The target is a carboxymuconolactone decarboxylase family protein from Nonomuraea, possibly one domain of it. The binder is a nanobody, a single antibody domain that usually meets its target through three loops, CDR1, CDR2 and CDR3. The structures and the verdicts of better or poorer binding are computed, not measured: they reflect how favorably a structure prediction model rates each variant's interface.

Target sequence: MTEMHFADLWSRDSLSFRDRRLLLLGLFVGQGGLDEEIAVQLDAALRAGELSVEEARELVAFLTHYAGWARGARLNAQLENLVDGLSQG
Starting nanobody: QVQLQESGGGLVQAGGSLRVSCAASGRLSSRYVVAWFRQAPGKEREFLAAMINERVTVYGDSVRGRFTISRDYAKNSVDLQLDGLRPEDTAVYYCAAGVVVPSPDNPGDYDYWGQGTQVTVSS

Modelled complex:
Amino acid sequence: MTEMHFADLWSRDSLSFRDRRLLLLGLFVGQGGLDEEIAVQLDAALRAGELSVEEARELVAFLTHYAGWARGARLNAQLENLVDGLSQG
Amino acid sequence: QVQLQESGGGLVQAGGSLRVSCAASGRLSSRYVVAWFRQAPGKEREFLAAMINERVTVYGDSVRGRFTISRDYAKNSVDLQLDGLRPEDTAVYYCAAGVVVPSPDNPGDYDYWGQGTQVTVSS
Repeated sequence: MTEMHFADLWSRDSLSFRDRRLLLLGLFVGQGGLDEEIAVQLDAALRAGELSVEEARELVAFLTHYAGWARGARLNAQLENLVDGLSQG
Repeated sequence: QVQLQESGGGLVQAGGSLRVSCAASGRLSSRYVVAWFRQAPGKEREFLAAMINERVTVYGDSVRGRFTISRDYAKNSVDLQLDGLRPEDTAVYYCAAGVVVPSPDNPGDYDYWGQGTQVTVSS
């Protein structure tokens, strides 16, 4: 992927930013061992308003079904850590 | 540090119901996986149910269809509804919690445990 700039991919309009984040989250959770990459995408999606907290909790349930309990529990911990950080006033 | 406390145990007749509750000394964060186990005298600890969030629950085979795990937001607790109770359900019921829980049914994957609540089912 060194030929293709990430900025170029994210500037295309056939898939929305939200679509691409959901694809990446599914890919990263499914591969395992990509906690940092998952945290980046979750944080960006929440801060940009692309996913509500309730939608993200539904995503945890959805991906747990397909990626398994262990990865679902880990994704939940990452999400809820970010949610707690967003509530800091 | 999280200190868990179970409540709601007691004596009930066969076919009856009880609700056991798990609360923390502080706030039981949504990042915790919460589980219920039980242990009868002379037996190994048995997995009953676990919850990642209210949309993701799993149950042990012996209790599926009879027991229901849920979160009570008003009480800030994770509850286990015990229906269709039988004498073989007599045990001490334990609440457990952990952040990273690779296996829902492995007691060793949970960091925090309550002291248990006794459930006794008479015939």

In its predicted pose, the starting nanobody sits on helical parts of the target. In CDR1, Ser30 makes a backbone hydrogen bond to the target's Asn76 and touches Glu80, while Arg31 forms a salt bridge with Asp84. In CDR2, Asn53 hydrogen-bonds to the backbone of Arg57, and Arg55 forms salt bridges with Glu54 and Glu58. Val33, Ala50, Ile52, Val56, Val58 and Pro104 all lie against the target's Trp69, and CDR3's Val101 makes a backbone hydrogen bond to it. This design is the first reference; a variant replaces it only by being a better predicted binder.

What happens when two small residues facing the target's Trp69 are enlarged, with the mutations Val33 to Leu in CDR1 and Ala50 to Leu in CDR2? The variant is a far poorer predicted binder, and the reference stays. Both original residues touch Trp69, but the model finds no dependable placement for the variant. Perhaps the added bulk is too much for this space, though the pair can't be separated.

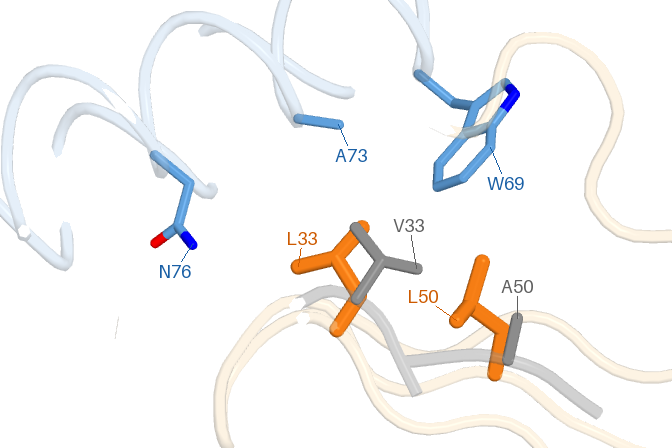
Close-up of Val33 to Leu and Ala50 to Leu, with old side chains gray, new ones orange and the target's Trp69, Ala73 and Asn76 blue. Here and below, any dashes link polar atoms that lie close in one sampled model; the text goes by what most predictions agree on, which may be fewer bonds.

Can CDR1 carry an acid at Ser30 to Glu while CDR2 takes Ala50 to Pro? This is a poorer predicted binder, so the reference is unchanged. Ser30 sits beside the target's Glu80, and Ala50 against Trp69; neither new contact can be read reliably. A second negative charge near Glu80 is a likely problem, but Pro50 may share the blame.

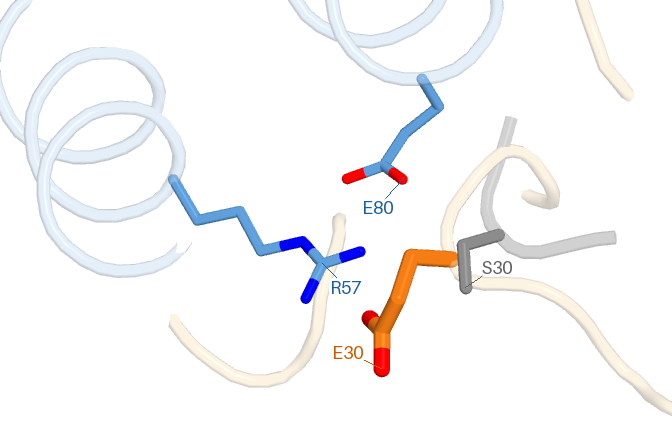
Close-up of Ser30 to Glu, with the target's Arg57 and Glu80.

How does the interface respond to Val58 to Asn in CDR2 and Pro102 to Arg in CDR3? The pair is a better predicted binder and becomes the reference. Asn58 still lies against the target's Trp69, and Arg102 now rests on Ala70, where Pro102 made only slight contact. Val101's backbone hydrogen bond moves from Trp69 to the backbone of Ala70, and Arg55 loses its contact with Ala61. The longer Arg side chain may help by reaching Ala70, but the trial doesn't show which mutation matters.

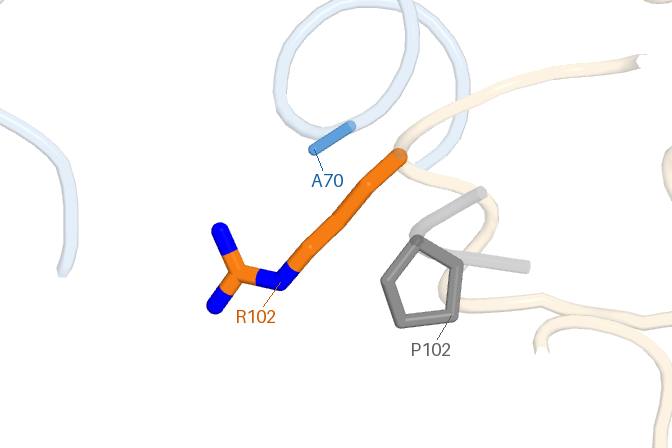
Close-up of Pro102 to Arg, with the target's Ala70.

Would a charge be accepted at Asn53 to Asp in CDR2, alongside Pro104 to Leu in CDR3? No: the variant is a far poorer predicted binder, and the reference stays. Asn53's side chain hydrogen-bonds to the backbone of the target's Arg57, while Pro104 touches Trp69. The variant's own contacts are too uncertain to interpret. One inference is that a neutral polar side chain suits position 53 better than a charged one.

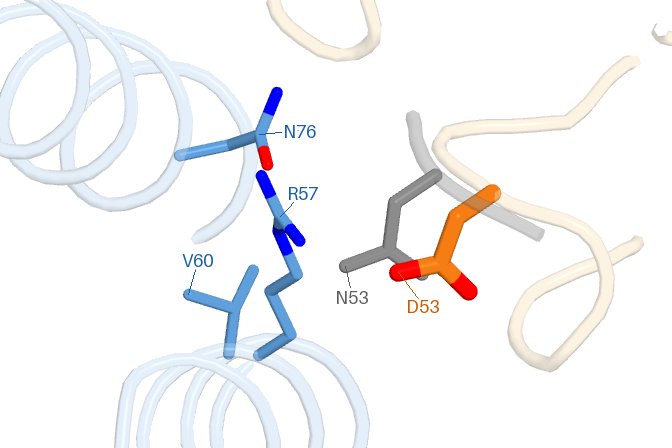
Close-up of Asn53 to Asp, with the target's Arg57, Val60 and Asn76.

What if Arg55 to Glu reverses a charge in CDR2 while Ser30 to Val removes a polar side chain in CDR1? The result is a far poorer predicted binder, and the reference holds. Arg55 pairs with the target's Glu54 and Glu58, so a Glu there probably meets repulsion instead. Val30 changes too, beside Asn76 and Glu80, and no trustworthy pose shows its share.

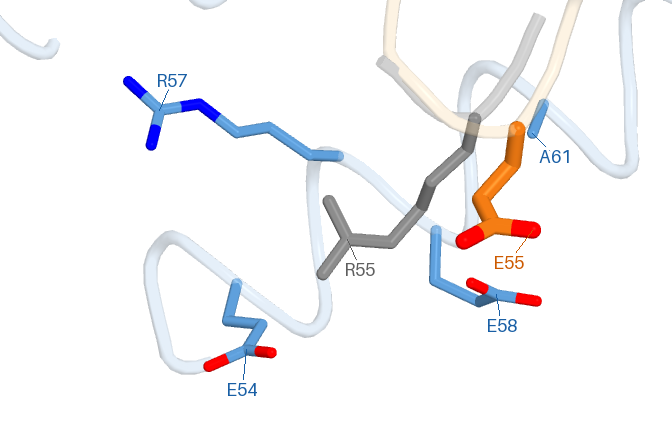
Close-up of Arg55 to Glu, with the target's Glu54, Arg57, Glu58 and Ala61.

Does a longer, positive side chain work at Asn53 to Arg, combined with Ser30 to Asn and Arg102 to Asn? The trio is a far poorer predicted binder, and the reference remains. It puts at risk Asn53's hydrogen bond to the backbone of the target's Arg57, Ser30's contacts with Asn76 and Glu80, and Arg102's contact with Ala70. Arg53 would bring a positive charge close to Arg57, a plausible handicap, but the three mutations aren't isolated.

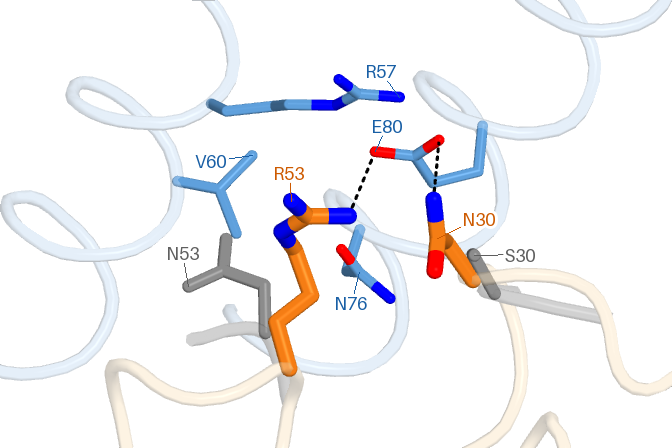
Close-up of Asn53 to Arg and Ser30 to Asn, with the target's Arg57, Val60, Asn76 and Glu80.

Can larger or greasier side chains do better, with Val33 to Trp, Asn53 to Met and Val56 to Leu? They give a far poorer predicted binder, so the reference is kept. Val33 touches the target's Trp69 and Ala73, and Val56 touches Ala61, Thr64 and Trp69. Met can't replace the side-chain hydrogen bond that Asn53 makes to Arg57's backbone, which may contribute. The variant's placement is too unsure to say more.

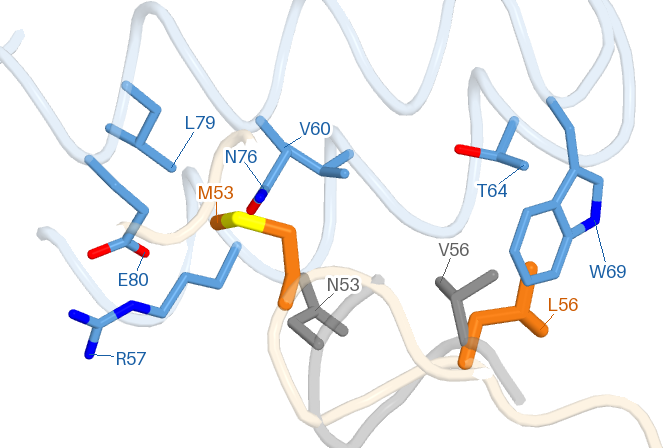
Close-up of Val56 to Leu and Asn53 to Met, laid onto the earlier design's pose, with the target's Arg57, Val60, Thr64, Trp69, Asn76, Leu79 and Glu80.

What about an aromatic ring at Val56 to Tyr, next to an acid at Asn53 to Glu? This too is a far poorer predicted binder, and the reference stands. Val56 fits against the target's Ala61, Thr64 and Trp69; Tyr is considerably larger and may crowd them. Glu53 also replaces the neutral partner of Arg57's backbone, so the loss can't be assigned to either mutation.

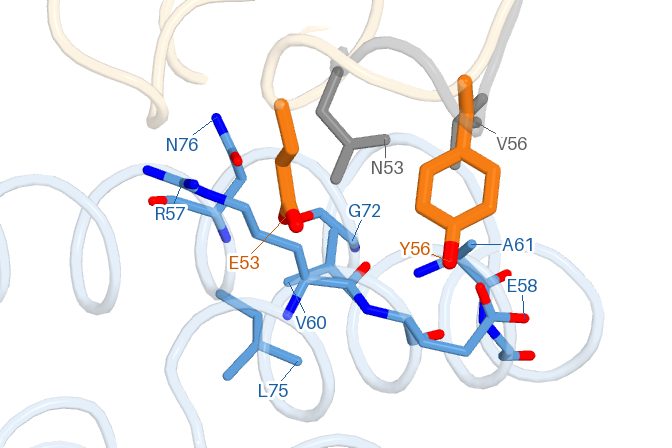
Close-up of Val56 to Tyr and Asn53 to Glu, laid onto the earlier design's pose, with the target's Arg57, Glu58, Val60, Ala61, Phe62, Gly72, Leu75 and Asn76.

How do Ser29 to Tyr, Ile52 to Leu and Val56 to Arg fare together? They make a far poorer predicted binder, leaving the reference in place. Ser29 has only a glancing contact with the target's Asp84, but Ile52 lies against Trp69, Ala73 and Asn76, and Val56 against Ala61, Thr64 and Trp69. A charged Arg56 probably suits those mostly nonpolar neighbors badly; the parts played by Tyr29 and Leu52 remain unknown.

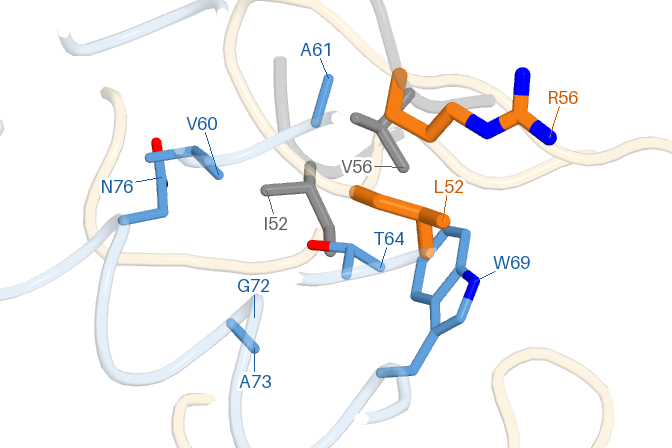
Close-up of Ile52 to Leu and Val56 to Arg, laid onto the earlier design's pose, with the target's Val60, Ala61, Thr64, Trp69, Gly72, Ala73 and Asn76.

Must position 55 be charged? The trial combines Arg55 to Tyr with Val99 to Leu and Arg102 to Pro. The variant is about as good a predicted binder, so the reference doesn't change. Tyr55 loses the salt bridges but hydrogen-bonds to the target's Glu54 and still touches Arg57 and Glu58. Leu99 keeps only light contacts, and Pro102 lies less closely on Ala70. Val101's backbone bond returns to Trp69, and Arg31 gains a contact with Glu80. Gains and losses may offset one another.

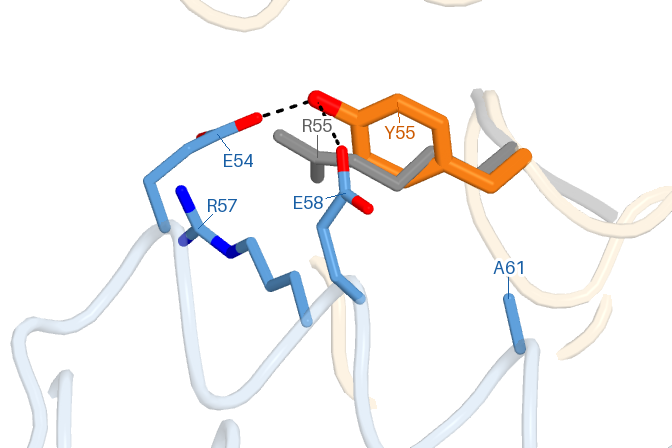
Close-up of Arg55 to Tyr, with the target's Glu54, Arg57, Glu58 and Ala61.

What do three CDR1 mutations, Leu28 to Ile, Ser29 to Leu and Arg31 to Lys, do to the contacts with the target's acids? They give a better predicted binder, which becomes the reference. Ile28 now touches Asp84, while Leu29 has no steady contact. Lys31 gives up Arg31's salt bridge with Asp84 but keeps the hydrogen bond to Asn81 and gains contact with Glu80. Ser30 also gains a hydrogen bond to Glu80, and Ile52 reaches Thr64 and Gly72. Lys31 plausibly works because it keeps a positive charge near acids, but the gain belongs to the trio.

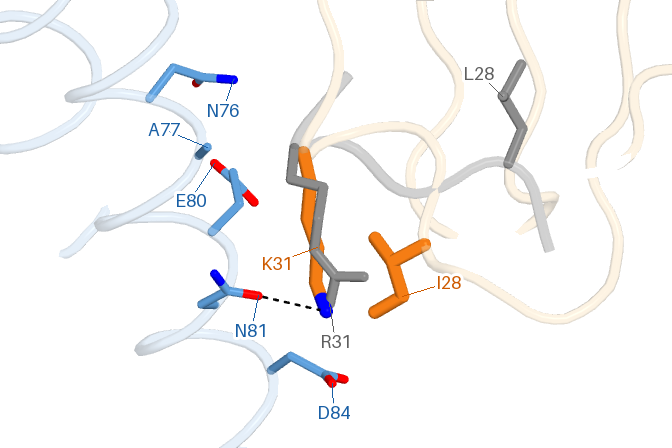
Close-up of Arg31 to Lys and Leu28 to Ile, with the target's Asn76, Ala77, Glu80, Asn81 and Asp84.

Would more surface against Trp69 help, using Asn58 to Trp and Pro104 to Met? The pair is a poorer predicted binder, and the reference stays. Both new side chains still touch the target's Trp69, but Ile52 loses Thr64, and Val101 loses its backbone hydrogen bond with Ala70. The extra bulk may disturb these neighbors, though neither mutation is tested alone.

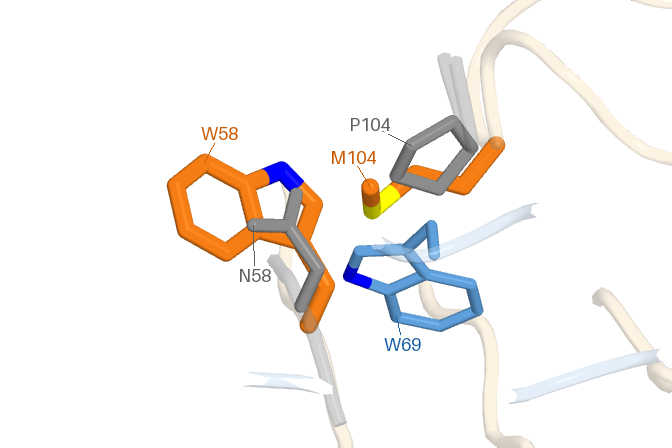
Close-up of Asn58 to Trp and Pro104 to Met, with the target's Trp69.

How much does a slightly smaller side chain matter at Ile28 to Val and Ile52 to Val? The variant is a poorer predicted binder, so the reference is retained. Val52 keeps the target's Trp69 and Asn76 but loses Thr64, Gly72 and Ala73, while Val28 only grazes Asp84. Val's smaller size probably accounts for the lost contacts, with position 52 losing the most.

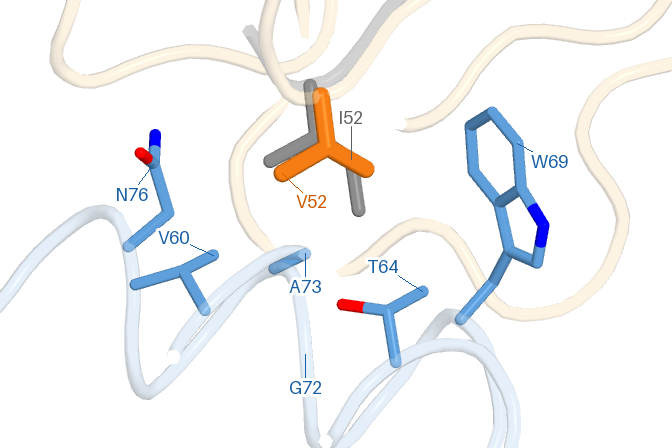
Close-up of Ile52 to Val, with the target's Val60, Thr64, Trp69, Gly72, Ala73 and Asn76.

Can Ile52 to His add polar contacts while Tyr32 to Arg adds charge in CDR1? The outcome is a far poorer predicted binder, and the reference remains. Yet His52 keeps all of Ile52's contacts and gains hydrogen bonds to the target's Thr64 and, through its backbone, Asn76. Arg32 finds no steady contact. Nearby, the binder's Arg27 pairs with Glu80 but nears the like-charged Arg57, while Ile28 loses Asp84 and Ser30 loses Glu80. The disturbed CDR1 may matter, but the contacts don't fully explain so large a drop.

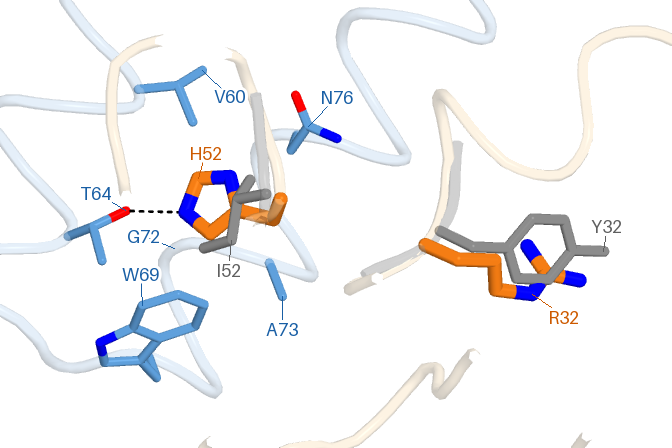
Close-up of Ile52 to His and Tyr32 to Arg, with the target's Val60, Thr64, Trp69, Gly72, Ala73 and Asn76.

What if Arg55 to Gln removes a charge while CDR3 takes Val101 to Ala and Pro104 to Lys? The variant is an equally good predicted binder, near enough, and the reference is kept. Gln55 touches the target's Ala61 but loses the salt bridges to Glu54 and Glu58. Ala101 loses the backbone bond to Ala70, while Lys104 still lies against Trp69. Lys31 also loses contact with Asn81, and Ile52 with Thr64. These losses suggest a decline, so the contacts don't explain the steady result.

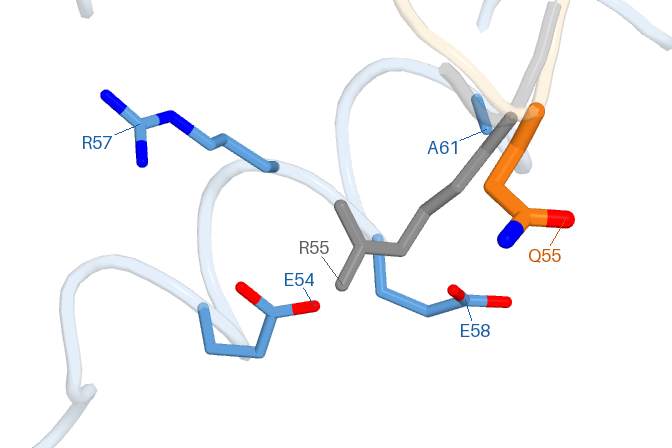
Close-up of Arg55 to Gln, with the target's Glu54, Arg57, Glu58 and Ala61.

Does an aromatic ring at Ile52 to Phe pay off, with Ala50 to Gly beside it and Ile28 to Asn in CDR1? The trio is a far poorer predicted binder, and the reference stays. Phe52 keeps Ile52's contacts and adds the target's Val60 and a backbone hydrogen bond to Asn76. But Gly50 meets Trp69 only lightly, Asn28 does the same with Asp84, and Val33, Lys31 and Arg55 each lose a contact. Gly's lack of a side chain likely weakens the contact at position 50, but the overall drop can't be pinned on one mutation.

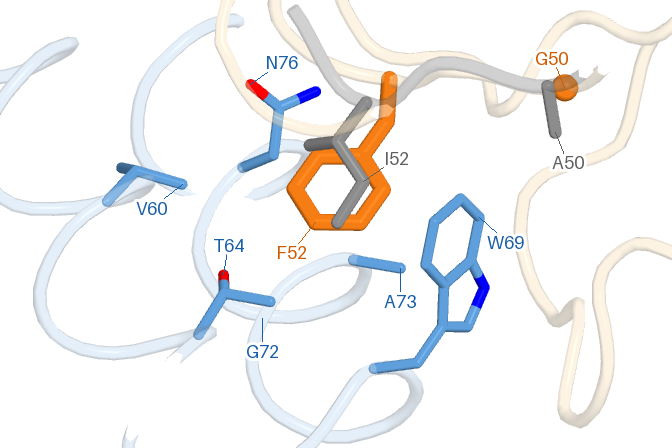
Close-up of Ile52 to Phe and Ala50 to Gly, with the target's Val60, Thr64, Trp69, Gly72, Ala73 and Asn76.

What does a positive charge do at Ser30 to Lys, paired with Val56 to Ile in CDR2? The pair is a better predicted binder and becomes the reference. Lys30 forms salt bridges with the target's Glu80 and Asp84 and keeps the backbone hydrogen bond to Asn76, despite lying near the like-charged Arg57. Ile56 keeps Val56's contacts and adds His65, while Ile28 loses Asp84. Opposite charges probably favor Lys30, but Ile56 may contribute as well.

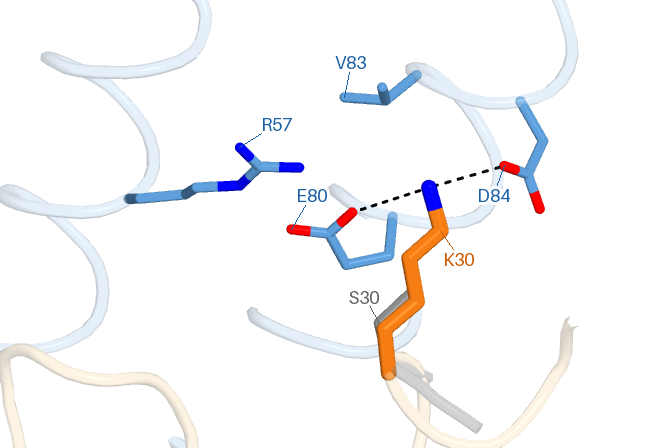
Close-up of Ser30 to Lys, with the target's Arg57, Glu80, Val83 and Asp84.

This last variant is the best design overall, and a far better predicted binder than the starting nanobody. The model is only moderately sure of its interface.

Final nanobody: QVQLQESGGGLVQAGGSLRVSCAASGRILKKYVVAWFRQAPGKEREFLAAMINERITNYGDSVRGRFTISRDYAKNSVDLQLDGLRPEDTAVYYCAAGVVVRSPDNPGDYDYWGQGTQVTVSS

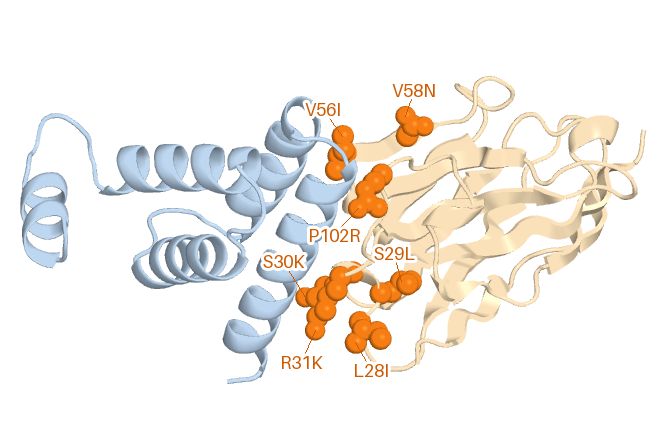
The whole final complex, with the target pale blue, the binder pale orange and the side chains that differ from the start shown as orange spheres.

What does this target want from a binder? The predictions favor a snug, mostly nonpolar surface around its Trp69, with positive charge beside its acids. At binder position 52, Ile is the best choice tried: Val loses contacts, and variants with Leu, His or Phe all fall behind, though always alongside other mutations. Small residues are favored at 33 and 50, where Val and Ala remain. Position 56 suits a modest nonpolar side chain, Val or Ile; the variants with Leu, Tyr or Arg do poorly.

Near the target's Glu80 and Asp84, Lys at 30 and 31 is favored, and an acid at 30 is best avoided. At 53, Asn is worth keeping for its side-chain bond to Arg57's backbone, since every variant with Asp, Arg, Met or Glu there is far poorer. Position 55 is more forgiving: Arg pairs with Glu54 and Glu58, and variants with Tyr or Gln hold level, but the one with Glu drops sharply. At 58, Asn is favored over Trp, and at 104 Pro serves well, with Lys apparently tolerated. Because every trial combines mutations, these remain leads to test one at a time, and whether any of these designs really binds is unknown.